# Fitting a nanobody to a pyridoxamine 5'-phosphate oxidase domain protein

The starting design was a 124-residue nanobody, set against a pyridoxamine 5'-phosphate oxidase N-terminal domain-containing protein from Actinomycetes. All structures and binding outcomes here are computer predictions, not measurements.

Target sequence: MARLTDEVRRLFDDKNFAVLSTVEPDGAPHSTVVWVKRDEDDLLFALPRSRRKTANLYRDPRVSVAIFDPAGPYESVQVQGVAALQDDPDGTLIDELSHEYTGGPYPGFAGPNPEWVIARVTVEKVFSPWPA

Starting binder: QVQLQESGGGLVQAGGSLKLSCTASGLTLRTVDTGWFRQIARKKREFVASIGGDDGGPNYLDSVKGRFIISRDDAKNTLYLQMNSLKPEDTAVYYCAALAIRISGGNNTSELYWGQGTQVTVSS

Structure prediction before any mutation:
Amino acid sequence: MARLTDEVRRLFDDKNFAVLSTVEPDGAPHSTVVWVKRDEDDLLFALPRSRRKTANLYRDPRVSVAIFDPAGPYESVQVQGVAALQDDPDGTLIDELSHEYTGGPYPGFAGPNPEWVIARVTVEKVFSPWPA
Amino acid sequence: QVQLQESGGGLVQAGGSLKLSCTASGLTLRTVDTGWFRQIARKKREFVASIGGDDGGPNYLDSVKGRFIISRDDAKNTLYLQMNSLKPEDTAVYYCAALAIRISGGNNTSELYWGQGTQVTVSS
């Protein structure tokens, strides 16, 4: 379990887009651009149950997350960790993230019953450009 | 500047068909989540159908499954909704929507864009 420094926390707090990478059945990486919330030293993602990344995480919880500030893109951060999945039937996390990133409620692109899941990533390694 | 422009609405008899189009400028529909929503008079705007970028969709409102087909023509940057077996309860203003990333001045935001809407009226 790794502790996030203030500079790393800022990247995850500032409404930057994260790249979430999961492991396909054949071991290949699968990467998508997602919204992220930080909860202390954990990272939270709102995923519809039917998405490939969600299925990947049920099979293999290993993740890599990359993030950067587009105003300073050469200072990027990668974290590695493991995801624990929890049902969020009321969609509380996606609603919070939508308000943060778009200024309003999630418009429903995942359909009427997406079966929201929270992926809570426990961070194990941090790779950052800043000295420790 | 992002614009979404719907067309193809109109008046149709119950059991009939219409095809809605939504042409986008200022963003590429293939790379984002897009969909159709509708507003029935005196109700909140409701989801109808969506199609996403990577591995996303299509998704449908249960009451339109098997009757409506969402599709996208990437070369024309146009989203479609084929509406078959129309019922009076499908009467609504139909809106095209996209959730896009805007990068401006070193910032990035997710922004929700709506078209102006196109009226579909299904008479019994």

Numbering runs sequentially along each chain, rather than by an antibody scheme.

The nanobody sat around Phe109, a loop residue of the target. It surrounded that ring with framework residues Phe37 and Phe47 and with all three binding loops: Asp33 from CDR1, Ser50 from CDR2, and Ala97, Leu99 and Leu112 from CDR3. CDR3 also reached the target's Phe17, Trp35, Pro70 and Tyr101, while CDR2 met the target's Arg52. Each mutant was built on the running best and compared with it.

## The aromatic surface and the basic patch

The first mutant changed the binder's isoleucine 101 to methionine, at a CDR3 position that rested on the target's Phe17. If the binder took on this substitution, the prediction went, its engagement with the target would be enhanced, so it became the running best. Methionine kept the Phe17 contact and also reached the target's Val33, Val34 and Trp35. Its longer, flexible chain probably fitted this hydrophobic surface well enough to offset a lost backbone hydrogen bond between binder Ser110 and target Tyr101.

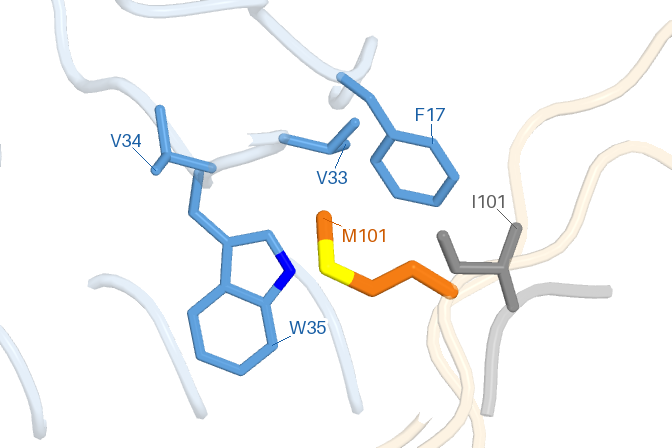
Isoleucine 101 (gray) to methionine (orange), with the target's Phe17, Val33, Val34 and Trp35 in blue. Throughout, dashed lines are the polar contacts of just the one model drawn; a bond that most other predictions lack is treated as absent in the text.

In CDR2, aspartate 54 to serine replaced a residue that formed salt bridges with the target's Arg51 and Lys53. When introduced into this binder, it had essentially no effect on predicted binding, and it was not kept. Serine made no lasting contact with the target. The bridges may have been worth little, as often happens when charges must shed water to pair.

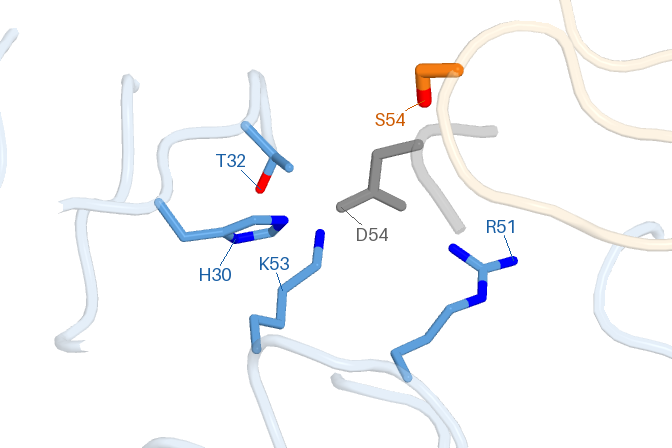
Aspartate 54 to serine, with the target's His30, Thr32, Arg51 and Lys53.

Consider next aspartate 33 to asparagine with leucine 99 to proline. Both original residues lay against the target's Phe109, and the leucine also touched its Trp35. The pair badly hurt predicted binding and was dropped. No reliable bound arrangement emerged. Proline may have distorted CDR3, since it restricts the backbone and lacks an amide hydrogen, but neither substitution was tested alone.

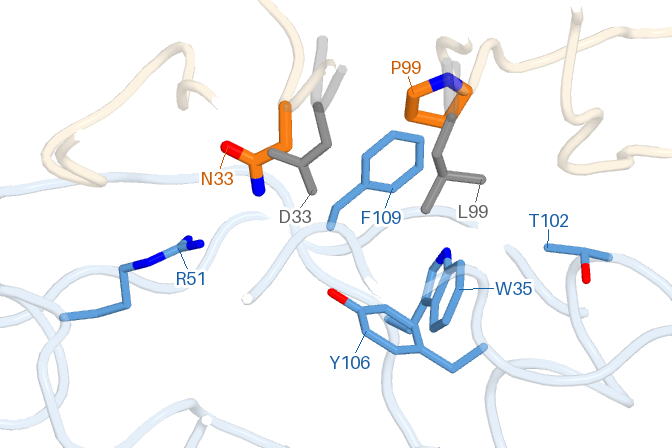
Leucine 99 to proline and aspartate 33 to asparagine, with the target's Trp35, Arg51, Tyr106 and Phe109.

Another mutant combined glycine 52 to aspartate, aspartate 55 to glutamate and threonine 109 to isoleucine. The glycine had no stable contact, the aspartate touched the target's Arg52 and hydrogen-bonded to its backbone, and the threonine grazed target Phe17. Computed binding with these substitutions improved, and all three were carried forward.

Binder Asp52 now formed a salt bridge with target Arg51, and binder Glu55 with target Arg52, while the isoleucine stayed peripheral. Arg51 also traded its bridge to binder Asp54 for one to binder Asp33. A better match of acids to this basic patch seemed likely, though no single substitution could take the credit.

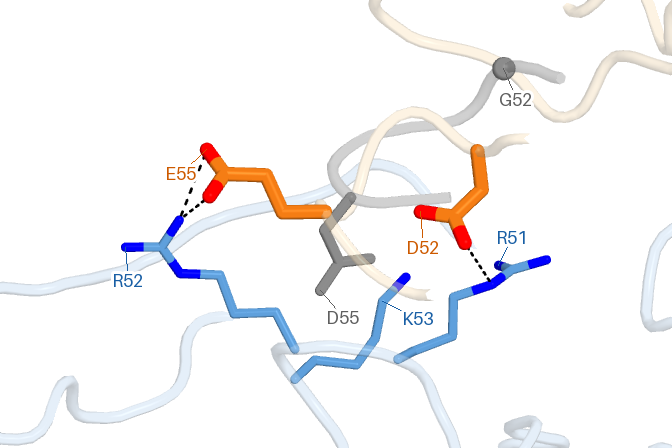
Aspartate 55 to glutamate and glycine 52 to aspartate, with the target's Arg51, Arg52 and Lys53.

## Around the target's Trp35 and Phe109

Serine 110 to arginine altered a CDR3 residue that hydrogen-bonded to the target's Trp35 and nestled against both that ring and target Tyr101. This mutant was expected to bind far less avidly than the running best and was discarded. Arginine touched the target's Trp35 and Thr102, but the hydrogen bond was gone, as was binder Leu99's contact with Trp35. A long, charged chain probably crowded a site suited to something small.

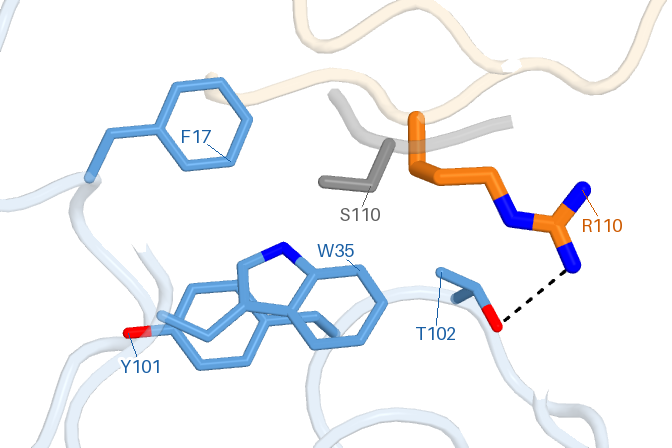
Serine 110 to arginine, with the target's Phe17, Trp35, Tyr101 and Thr102.

Serine 50 to lysine came with glycine 57 to leucine and alanine 97 to arginine. The serine and alanine both touched the target's Phe109, the serine also hydrogen-bonding to its backbone, while the glycine had no regular partner. Here was the deal with this mutant: it was predicted to bind far worse, and it was set aside. Its position on the target could not be modelled with confidence. Long, positive side chains plausibly left no room for the ring.

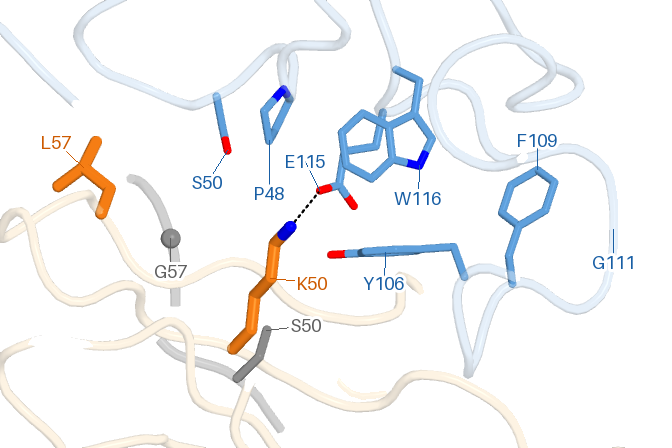
Serine 50 to lysine and glycine 57 to leucine, with target residues including Pro48, Tyr106, Phe109 and Trp116.

## CDR2 and the CDR3 stretch near the target's Phe17

The next mutant carried threonine 34 to serine, glutamate 55 to serine and isoleucine 109 to valine. The glutamate had bridged to the target's Arg52, whereas the threonine only brushed target Phe109 and the isoleucine target Phe17. If the binder took on all three, its engagement was predicted to suffer, so the running best stood. Binder Ser55 hydrogen-bonded to that arginine, and the other two positions remained marginal. Giving up the charge pair was the likeliest cost.

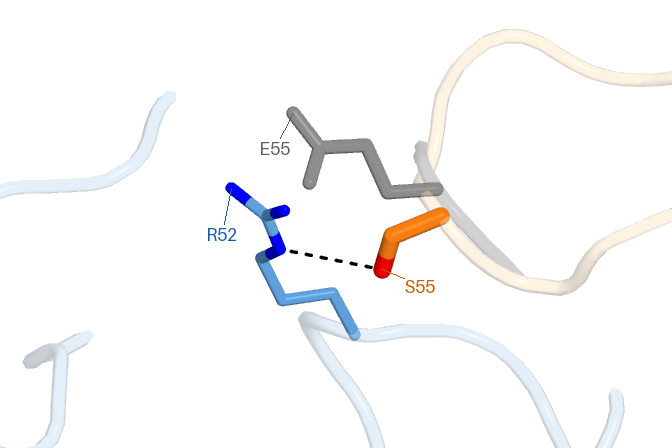
Glutamate 55 to serine, with the target's Arg52.

Asparagine 108 to leucine changed a CDR3 residue that hydrogen-bonded to the target's Asn16 and lay against its Asn16, Phe17 and Pro70. Introduced alone, it impaired modelled binding and was not retained. Leucine held on to Phe17 only, and binder Ile103 lost contact with Pro70 too. Leucine is close to asparagine in size, which suggested that the polar amide mattered here.

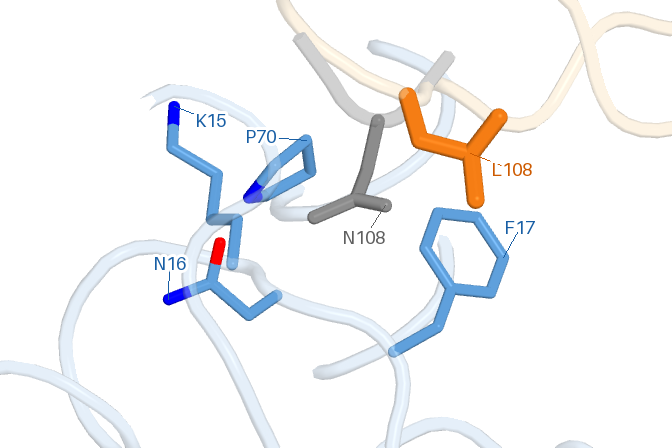
Asparagine 108 to leucine, with the target's Lys15, Asn16, Phe17 and Pro70.

Let's turn to arginine 102 to tyrosine with glutamate 111 to lysine, both in CDR3. The arginine had skimmed the target's Phe17, and the glutamate had no persistent contact. The pair helped predicted binding and joined the running best. The new residues were just as detached, although binder Ile103 gained a contact with target Phe68. The contacts did not clearly explain the gain.

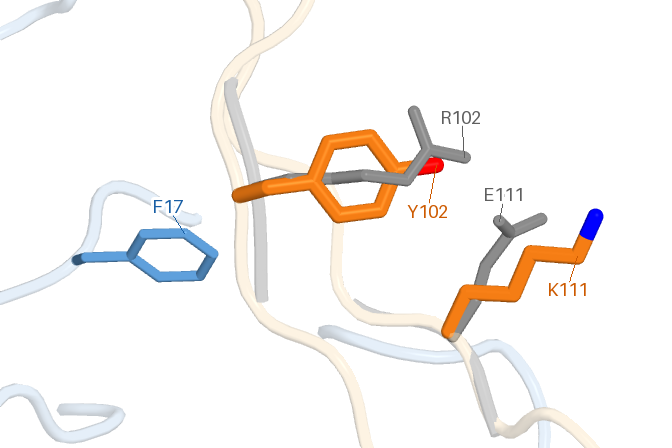
Arginine 102 to tyrosine and glutamate 111 to lysine, with the target's Phe17.

Leucine 99 to tryptophan, asparagine 108 to tyrosine and isoleucine 109 to valine came together. On the target, the leucine had touched Trp35 and Phe109, the asparagine had met Asn16, Phe17 and Pro70, and the isoleucine had grazed Phe17. Predicted binding with this set worsened sharply, and it was rejected.

Tryptophan additionally reached the target's Tyr106 and Pro107, and tyrosine swapped the Asn16 hydrogen bond for bonds to the backbone of target Phe17 and Phe68. Valine remained marginal. However, the binder's Asp33, Phe37 and Phe47 all lost contacts along the target's Phe109 loop. The added bulk may have pushed that loop out of its seat.

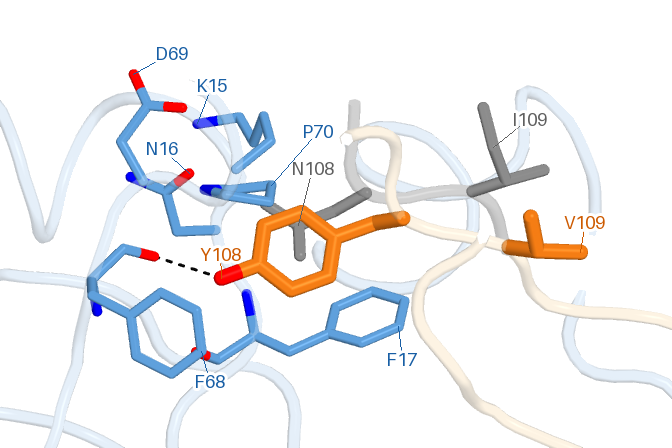
Asparagine 108 to tyrosine and isoleucine 109 to valine, with target residues including Asn16, Phe17, Phe68 and Pro70.

Asparagine 107 to tyrosine was paired with serine 110 to asparagine. The former position hardly reached the target's Pro70, while the serine sat against its Trp35 and Tyr101. This mutant was expected to bind much less avidly than the running best, which stayed in place. The tyrosine remained at the fringe. Binder Asn110 kept the hydrogen bond to Trp35 and added contacts with target Phe17 and Thr102, while binder Glu55 stopped packing against target Arg52. These contacts hardly explained so large a drop, though both replacements for the serine were bigger, hinting at a size limit.

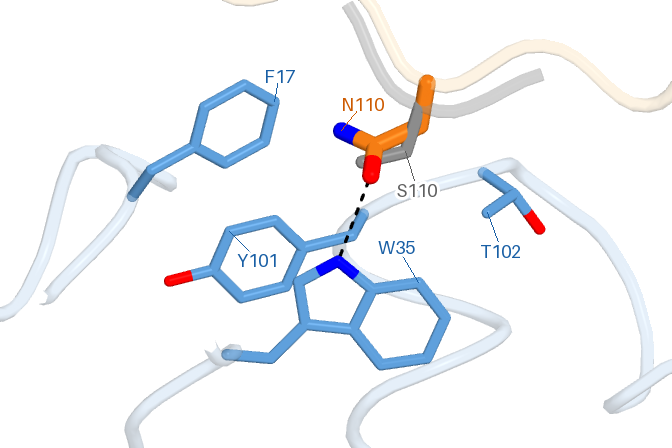
Serine 110 to asparagine, with the target's Phe17, Trp35, Tyr101 and Thr102.

## The rim around the target's Phe109

Glycine 57 to isoleucine accompanied leucine 112 to valine. The glycine had no settled contact, and the leucine lay on the target's Pro107 and Phe109. The verdict on this mutant was better predicted binding, and it became the running best. Valine kept the leucine's partners, and isoleucine found none. Nearby in CDR2, binder Asp54 regained its salt bridge to target Arg51 as binder Asp52 lost its own. A subtle reseating was possible, but the cause remained unclear.

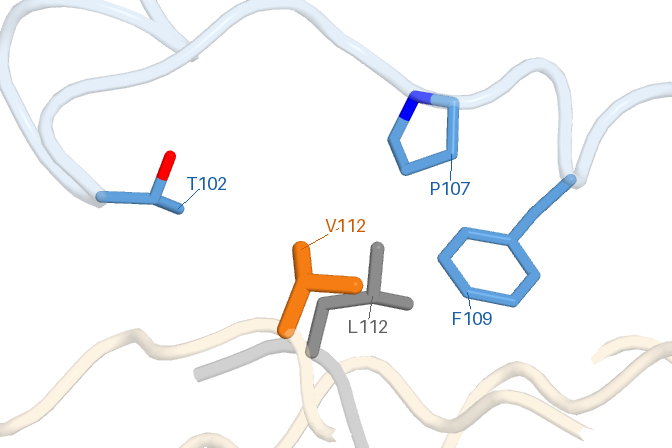
Leucine 112 to valine, with the target's Thr102, Pro107 and Phe109.

Threonine 34 to valine altered a CDR1 residue that only brushed the target's Phe109. If the binder took on this substitution, its engagement was expected to be preserved, and the running best was left unchanged. Valine was equally peripheral, although binder Ile103 slipped off target Phe68 and binder Val112 off Phe109. A similarly shaped side chain so far toward the margin probably mattered little.

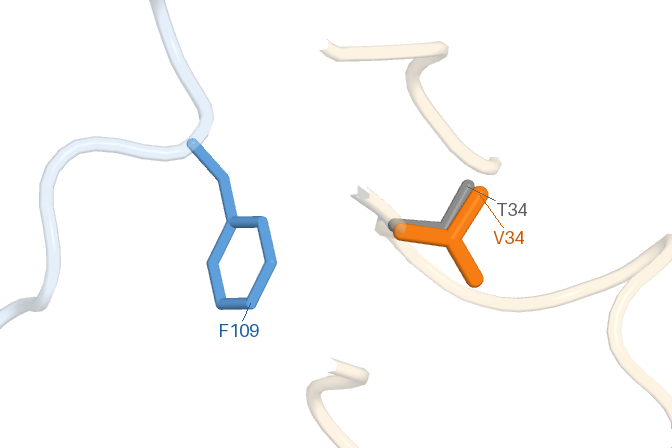
Threonine 34 to valine, with the target's Phe109.

## The CDR2 acids and the neighboring pocket

Aspartate 52 to alanine and glutamate 55 to glycine removed two binder acids. The aspartate had leaned on the target's Arg51, and the glutamate on its Arg52, with a hydrogen bond to that residue's backbone. Introduced together, they impaired computed binding and were not kept. Alanine still touched Arg51, but glycine only grazed it and lost the glutamate's contacts. Reduced charge attraction or a floppier loop could have been responsible.

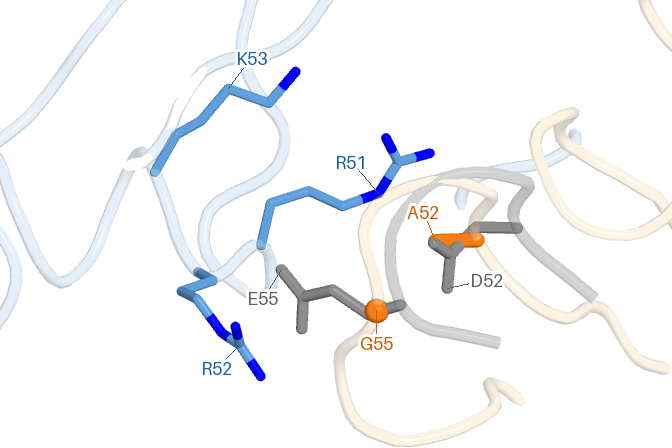
Glutamate 55 to glycine and aspartate 52 to alanine, with the target's Arg51, Arg52 and Lys53.

Now take aspartate 33 to histidine, alanine 97 to lysine and leucine 99 to alanine. All three original residues lined the pocket for the target's Phe109, and the leucine also met its Trp35. The combination severely hurt predicted binding and was abandoned. It gave no trustworthy placement on the target. Adding a long, charged chain while trimming a hydrophobic wall probably spoiled the pocket.

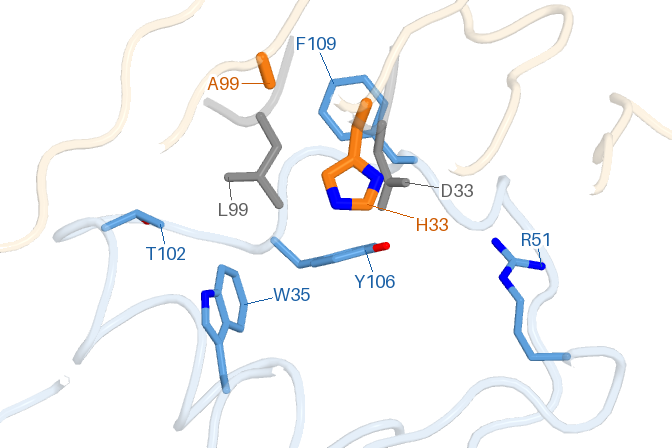
Aspartate 33 to histidine and leucine 99 to alanine, with the target's Trp35, Arg51, Tyr106 and Phe109.

Aspartate 54 to asparagine came with glutamate 55 to leucine and alanine 98 to leucine. On the target, the aspartate had touched Thr32 and bridged to Arg51 and Lys53, the glutamate had held Arg52, and the alanine had skimmed Phe109. Modelled binding with this trio worsened, so it was passed over. Both CDR2 positions let go of the target, and binder Leu98 stayed marginal. Since removing the binder's Asp54 had been tolerated earlier, position 55 was a likelier culprit, though the surrounding design had changed since then.

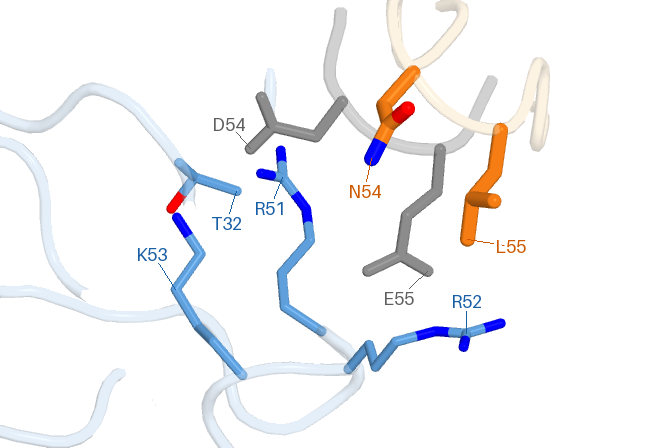
Aspartate 54 to asparagine and glutamate 55 to leucine, with the target's Thr32, Arg51, Arg52 and Lys53.

Aspartate 52 to arginine reversed the charge of a binder residue resting against the target's Arg51. This mutant was expected to bind less avidly than the running best and was not adopted. The new arginine still touched Arg51, putting like charges side by side. Repulsion probably unsettled CDR2, as binder Asp54 lost the target's Thr32 and Lys53, and binder Glu55 no longer packed against target Arg52.

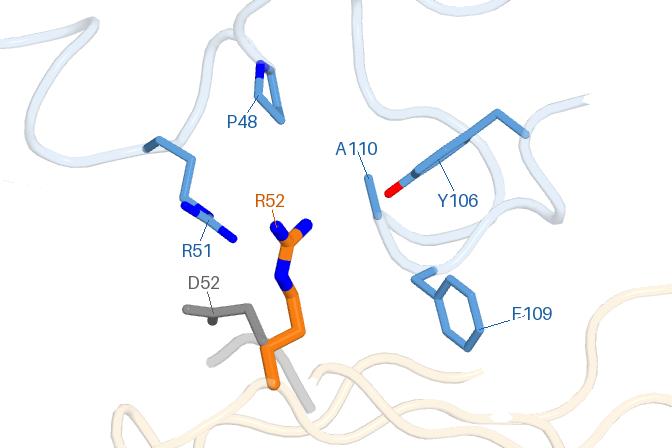
Aspartate 52 to arginine, with target residues including Pro48, Arg51, Tyr106 and Phe109.

## The interface as a whole

The overall best design was predicted to bind far better than the start, with a confidently modelled interface. Its CDR2 carried glycine 52 to aspartate, aspartate 55 to glutamate and glycine 57 to isoleucine. Its CDR3 carried isoleucine 101 to methionine, arginine 102 to tyrosine, threonine 109 to isoleucine, glutamate 111 to lysine and leucine 112 to valine.

Final binder: QVQLQESGGGLVQAGGSLKLSCTASGLTLRTVDTGWFRQIARKKREFVASIDGDEGIPNYLDSVKGRFIISRDDAKNTLYLQMNSLKPEDTAVYYCAALAMYISGGNNISKVYWGQGTQVTVSS

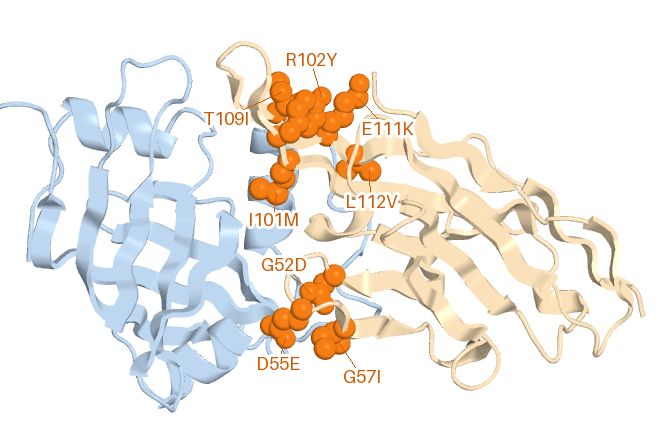
The final complex, with the target in pale blue, the binder in pale orange and side chains that differ from the start as orange spheres.

The predictions favored a snug pocket for the target's Phe109, built from the binder's Asp33, Phe37, Ser50, Ala97, Leu99 and Val112, with small residues at 50 and 97 and medium aliphatic ones at 99 and 112. Across the target's Phe17 and Trp35 surface, they preferred a flexible, hydrophobic methionine at binder position 101, a hydrogen-bonding asparagine at 108 and a small serine at 110. Opposite the target's Arg51, Arg52 and Lys53, they favored an acidic CDR2, particularly at binder positions 52 and 55.

Single substitutions argued against arginine at binder positions 52 and 110 and leucine at 108. Combined mutants argued, with less certainty about each part, against long positive chains at 50 or 97, against proline, alanine or tryptophan at 99, and against losing the acid at 55. Extra contacts from bigger side chains were no guarantee of better predicted binding, which tended to follow matching size and charge.